Designing a nanobody against a fungal rhodanese domain

The target is a rhodanese domain-containing protein from Pezizomycotina.

Target sequence: MATEAATPAPAQETPWHEAFPAPKTKAAGISRSEVLGWLKDAPKKTAAVDFVLVDLRKADHEGGTISTSINLPAQSLYPSIATLYAIFKQAGVKKVIWYCGSSLGRGTRASGWFADYILEKEGEGAAGIQSLVLEGGIKGWVRAGEEYVSQVVGYEASAWKSTESA

Starting nanobody, numbered sequentially: QVQLVESGGGLVQAGGSLRLSCAASGRTSRIYVMGWFRQAPGKERDIVAAISRSGEYTYYADSVKGRFTISRDNAKNTVYLQMNSLKPEDTAVYYCNAEEDDYYTDNVRDSWGQGTQVTVSS

Backbone model:
């Protein structure tokens, strides 16, 4: 008879993001096929020069990350938004693409925070940095075919192939 | 910790409609995204649609945009997939998926239902 070793649950009655304002802006999405094109052979886009991919995962940062991503967990991101903007602006980055598992939680929150800051600094319609959400997140990416998987650094199939039905 | 029960699958003729339901039970207060995946024979499980807890953010695969609508009823902890204008290419086992708050365990990423068969005949 196996005894399940339970990880102690912290006494968390509130989500981590309640410590921070809700974003006001809903950032636009970008498709995985467009990002894949940029990573592989897009002559107009170069990672870390034209765009930056930000992987927002923390405890679930497993199974690999999309090539060229930096990992900045969403839980600690908000205080760093102004600094990130300054770094990306000085570097000439045009697009910052945020993602997490599905990009519907952390992804939409982080991209909105960054978009709010861009609006504050540059106003509407400025030809500056664009904040974007990777549609479908990394969960969608790793299930979209071998060409997408080939762009996942440190890919481990076991992290993604949960085959057990509930 | 979270159990998902799907219903609403079945056999339908091309052009028809089905509505899938997925009721969540257990520790549902930590669910922040729910969605649907599908797996056709010989293919990988593929994302179909997903919806945030607030309902404000949705995702749809290009192949289903304009035909499928995801919605949720948080009072019932239930997510729905309205599937209209069904095509034979939509034939698959449809799986409900729930993403939990990442504060809980490092080894638990998602909860999945057992799946419900959707078959679209021409």

All structures and effects described here come from computation rather than experiment.

The first mutant, R30S+D106G, is predicted to bind more strongly than the starting nanobody. In CDR1, serine gives up only a marginal contact with target E13. In CDR3, D106 merely grazes target A59, whereas G106 makes a backbone hydrogen bond to target Q75. Glycine's flexibility may allow this bond, although either replacement could be responsible for the gain. This mutant becomes the parent, the best design so far.

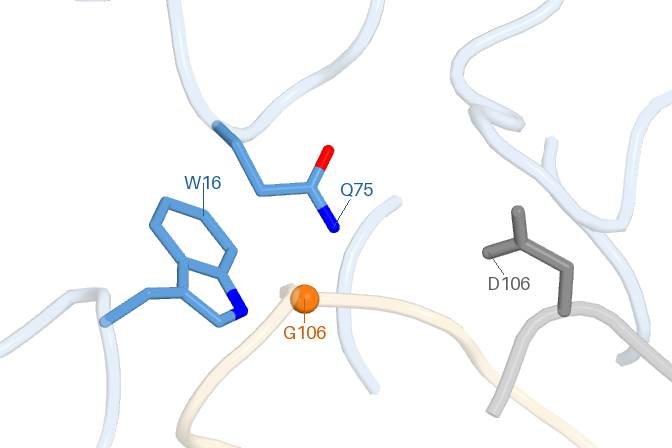
D106G beside target W16 and Q75, with the old binder overlaid on the new pose (old side chain gray, new orange, target residues blue). In every panel, a dashed line is a polar contact in that particular model; the description keeps to bonds found in a majority of the models.

For R27N+Y32L, both in CDR1, the prediction is much weaker binding. Position 27 goes from no steady contact to brushing target Q12 and E13. Y32 packs against target G105 and hydrogen-bonds to target R106, while leucine, with no polar group, only skims target H17. Binder R45, N97 and W112 also lose contacts, suggesting a wider disturbance. The parent is kept.

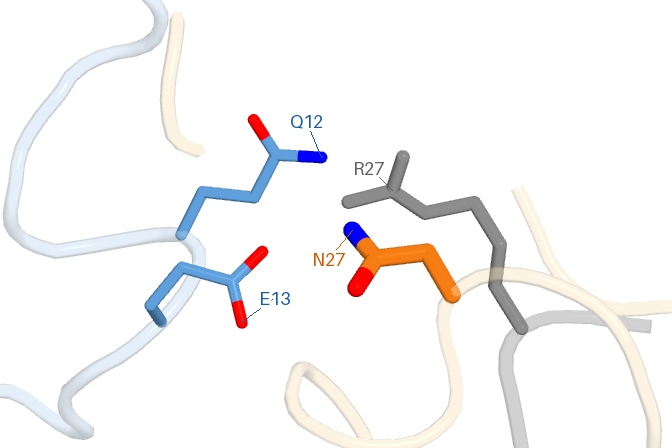
R27N with target Q12 and E13.

The computed effect of Y32R+Y59G is strongly negative, and no reliable pose emerges. Arginine at binder position 32 would bring a positive charge toward target R106. Glycine strips CDR2 of a tyrosine that hydrogen-bonds to target R32 and lies against target L104, E135 and G136. Either could explain the loss, and neither is retained.

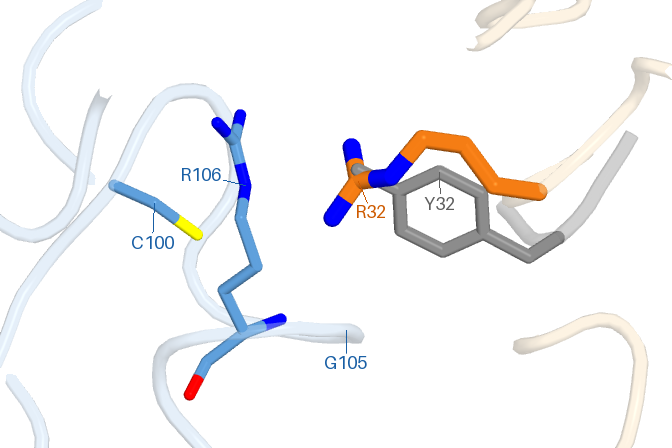
Y32R with target C100, G105 and R106.

R27E+T58I would, on this prediction, leave binding about the same. Position 27 has no steady target contact with either charge, and position 58 in CDR2 only grazes target L104 as threonine or isoleucine. Both seem too peripheral for these changes to matter, and the parent stands.

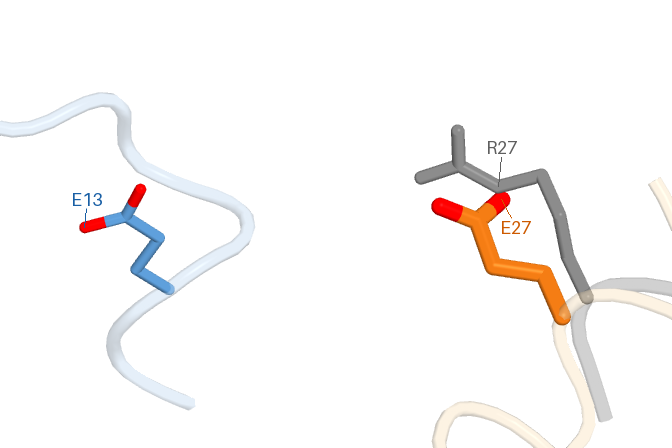
R27E near target E13.

The CDR3 mutant N107D+D110F is, in short, predicted to be far worse, with no dependable pose. In the parent, N107 rests against target A59 and D110 forms a salt bridge with target K139. Aspartate preserves the shape of N107, but phenylalanine cannot pair with a lysine's charge as D110 does, making it the likelier culprit. The pair is discarded.

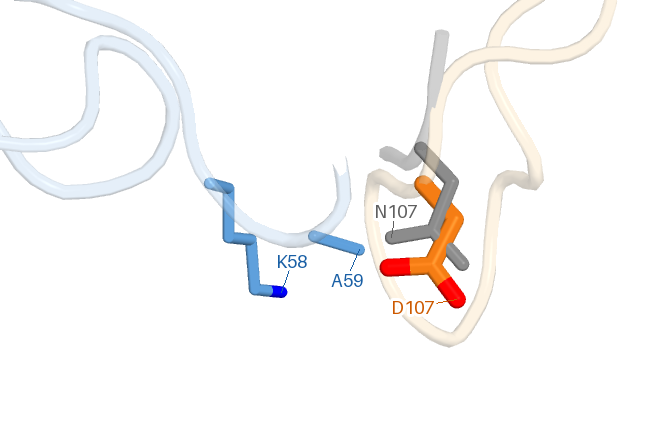
N107D with target K58 and A59.

S52Y+Y57Q, in CDR2, has a large negative effect on predicted binding and leaves the pose uncertain. S52 sits at the edge of target L104, where a tyrosine may not fit. Glutamine removes the ring that Y57 lays against target K26 and T108. Crowding and lost packing are both plausible, and the parent is unchanged.

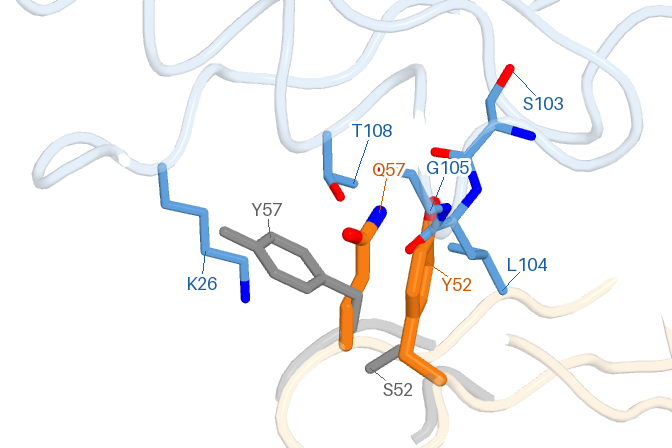
S52Y+Y57Q overlaid on the parent's pose, with target K26, L104, G105 and T108.

With S52N+N107D, binding is expected to be stronger. Asparagine grazes target L104 as serine does, and D107 keeps the packing on target A59, while binder Y59 loses its contacts with target R32 and L104. These contacts do not explain the gain. Aspartate is evidently tolerated at 107, however, which points further to D110F in the earlier pairing. This mutant is the new parent.

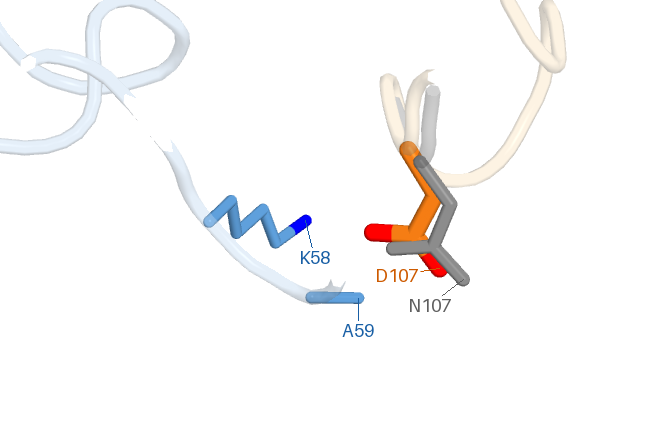
N107D beside target K58 and A59.

The verdict on Y104K+V108H, in CDR3, is neutral for predicted binding. Neither residue at binder position 104 holds a steady contact. Histidine keeps the valine's packing on target R106, adds a hydrogen bond to it and reaches target D60, and binder R45 and Y103 gain hydrogen bonds too. The extra bonds may simply replace bonds to water. The parent is retained.

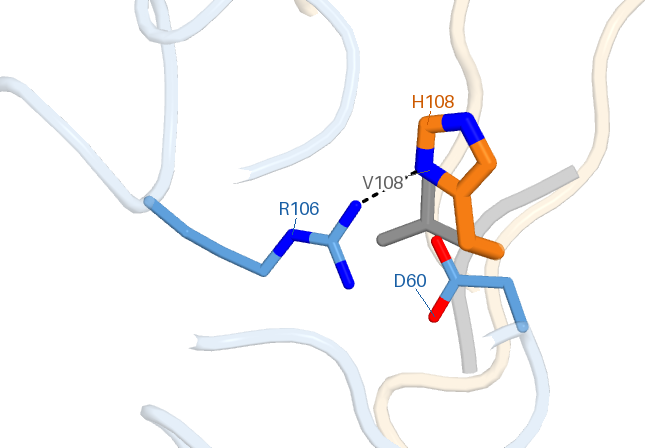
V108H with target D60 and R106.

The modelled effect of Y59K+Y104E is severely negative, and the binder cannot be placed with confidence. Y104 has no steady contact to lose, but Y59 packs against target E135 and G136. Lysine might seem a good partner for E135, yet both mutants lacking Y59 fare badly, suggesting that its flat ring matters. Neither replacement is kept.

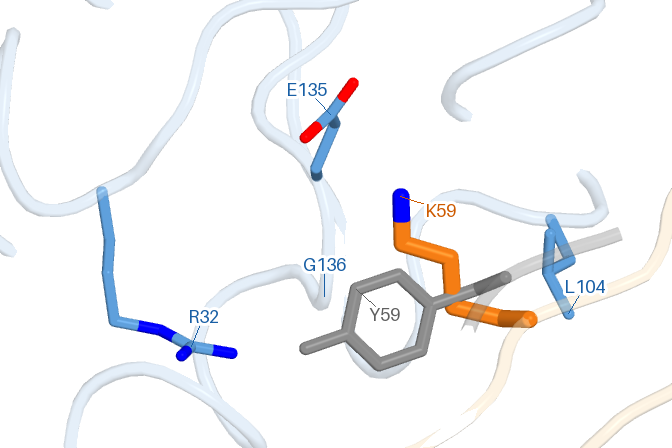
Y59K with target R32, L104, E135 and G136.

Y32E+N97D would strengthen binding according to the prediction. In CDR3, aspartate turns the hydrogen bond from N97 to target K139 into a salt bridge. E32 gives up the tyrosine's packing on target G105 and lightly contacts target H17 and R109, so the ring at 32 is dispensable here. In the framework, D46 gains a salt bridge with target R32, while R45 loses a backbone hydrogen bond to target R143. Added negative charge probably suits this basic surface, and both replacements pass into the new parent.

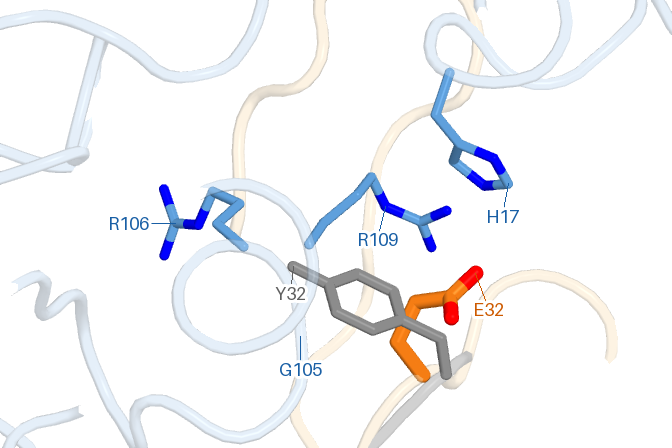
Y32E with target H17, G105, R106 and R109.

V33F+Y57P comes out far worse in the model, without a trustworthy pose. V33 in CDR1 packs against target L104, where phenylalanine may be too bulky. Proline removes the Y57 ring from target K26 and T108 and could also distort CDR2. The parent stays.

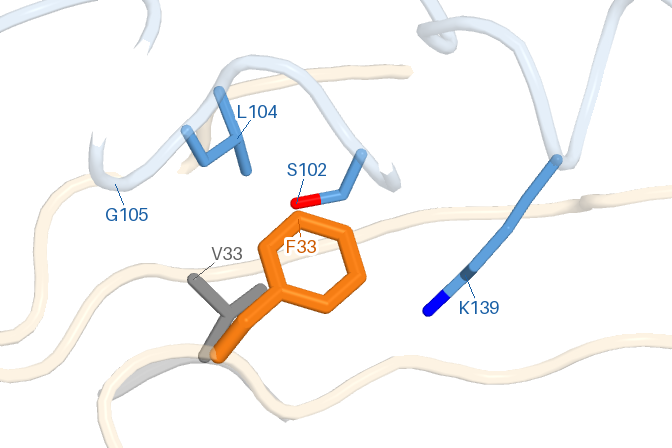
V33F overlaid on the parent's pose, with target S102, L104, G105 and K139.

The effect of D97N+D101Y on predicted binding is negative. The salt bridge from position 97 to target K139 reverts to a hydrogen bond, and Y101 in CDR3 trades a hydrogen bond to target W16 for packing on target P15 and W16. Binder Y59 regains its bond to target R32, but D46, I47 and E99 each lose a contact. The result supports a charge at 97 without isolating it, and the mutant is set aside.

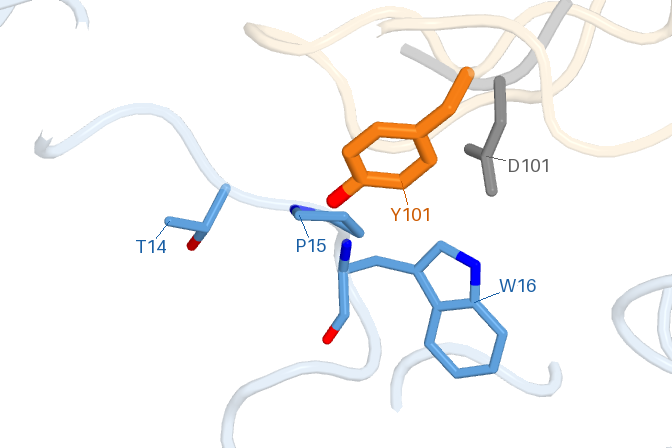
D101Y with target T14, P15 and W16.

D101N+D102L is expected to make no real difference to binding. N101 only brushes target W16, to which the aspartate hydrogen-bonds, and position 102 goes from a faint contact with that tryptophan to nothing steady. Two CDR3 acids are thus removed at little cost, suggesting that charge counts only where it is well placed. The parent is unchanged.

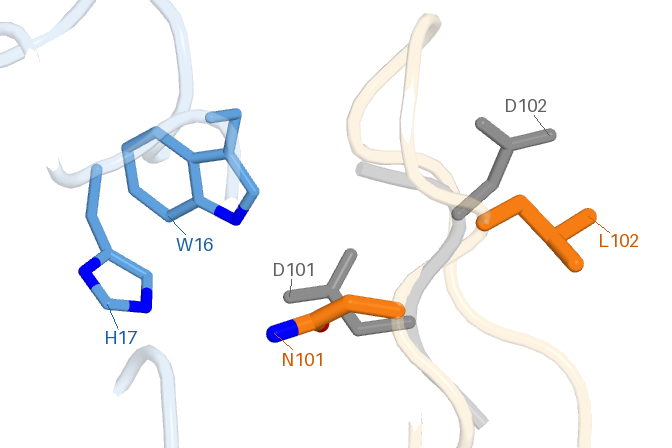
D101N+D102L with target W16 and H17.

In a word, the prediction for N52D+V108Y is neutral. Aspartate skims target L104 just as asparagine does. Tyrosine, like histidine before it, extends the packing at 108 from target R106 to target D60. This position seems to have room for a ring without needing one, and the parent is kept.

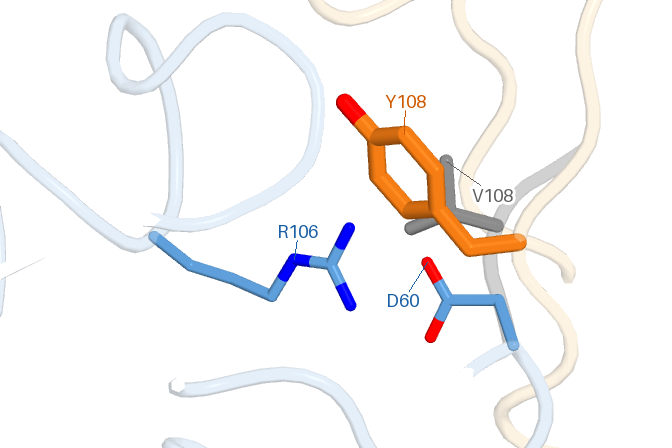
V108Y with target D60 and R106.

The computed effect of N52L+Y57L is strongly negative. L52 grazes target G105 as well as L104, and L57 still packs on target K26 and T108, but binder E56 loses its backbone hydrogen bond to target K26. Leucine may touch the same residues as tyrosine without holding CDR2 in the same place, though the replacement at 52 could also be to blame. Neither is carried forward.

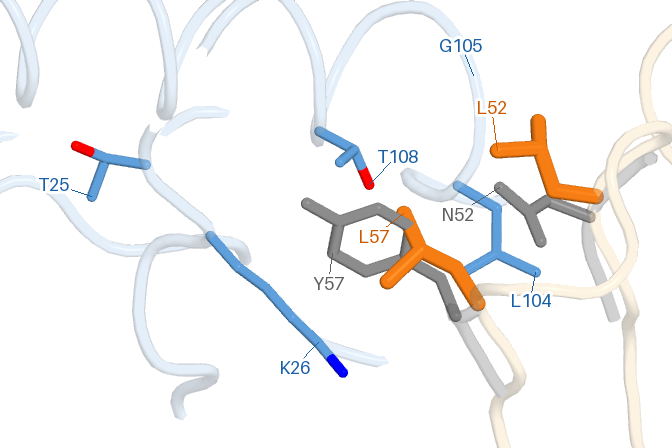
N52L+Y57L with target T25, K26, L104, G105 and T108.

The best design overall carries R30S+Y32E+S52N+N97D+D106G+N107D. It is predicted to bind far better than the starting nanobody, with a confidently modelled interface.

Final sequence: QVQLVESGGGLVQAGGSLRLSCAASGRTSSIEVMGWFRQAPGKERDIVAAINRSGEYTYYADSVKGRFTISRDNAKNTVYLQMNSLKPEDTAVYYCDAEEDDYYTGDVRDSWGQGTQVTVSS

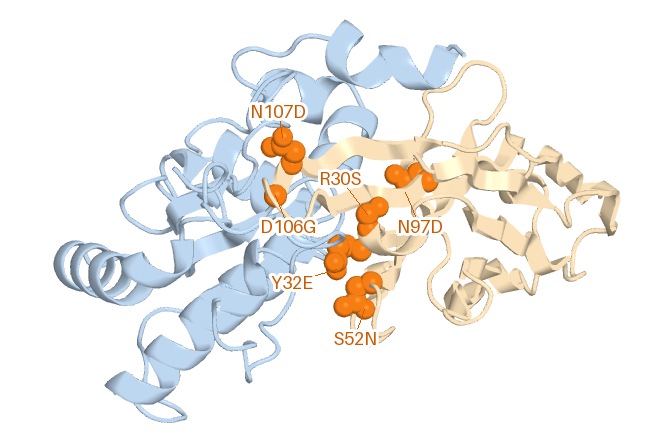
The final complex, with the target pale blue, the binder pale orange and side chains that differ from the start as orange spheres.

The predictions favor a binder that meets this target's basic residues with well-placed acids. Binder D97, E99 and D110 surround target K139, with E99 also hydrogen-bonding to target S102, while framework E44 and D46 pair with target K161 and R32. They also favor tyrosines at binder positions 57, against target K26 and T108, and 59, against target E135 and G136. Small side chains at binder positions 33, 50 and 52 appear to suit target L104. In CDR3, backbone hydrogen bonds join binder Y103, T105 and G106 to target W16, K58 and Q75, and binder positions 101, 102 and 108 tolerate some variation.

The changes to avoid are those that remove an acid from around target K139, replace either CDR2 tyrosine, crowd target L104, or put leucine or arginine at binder position 32, where glutamate is accepted. Because every mutant carries two replacements, these preferences for individual positions remain inferences.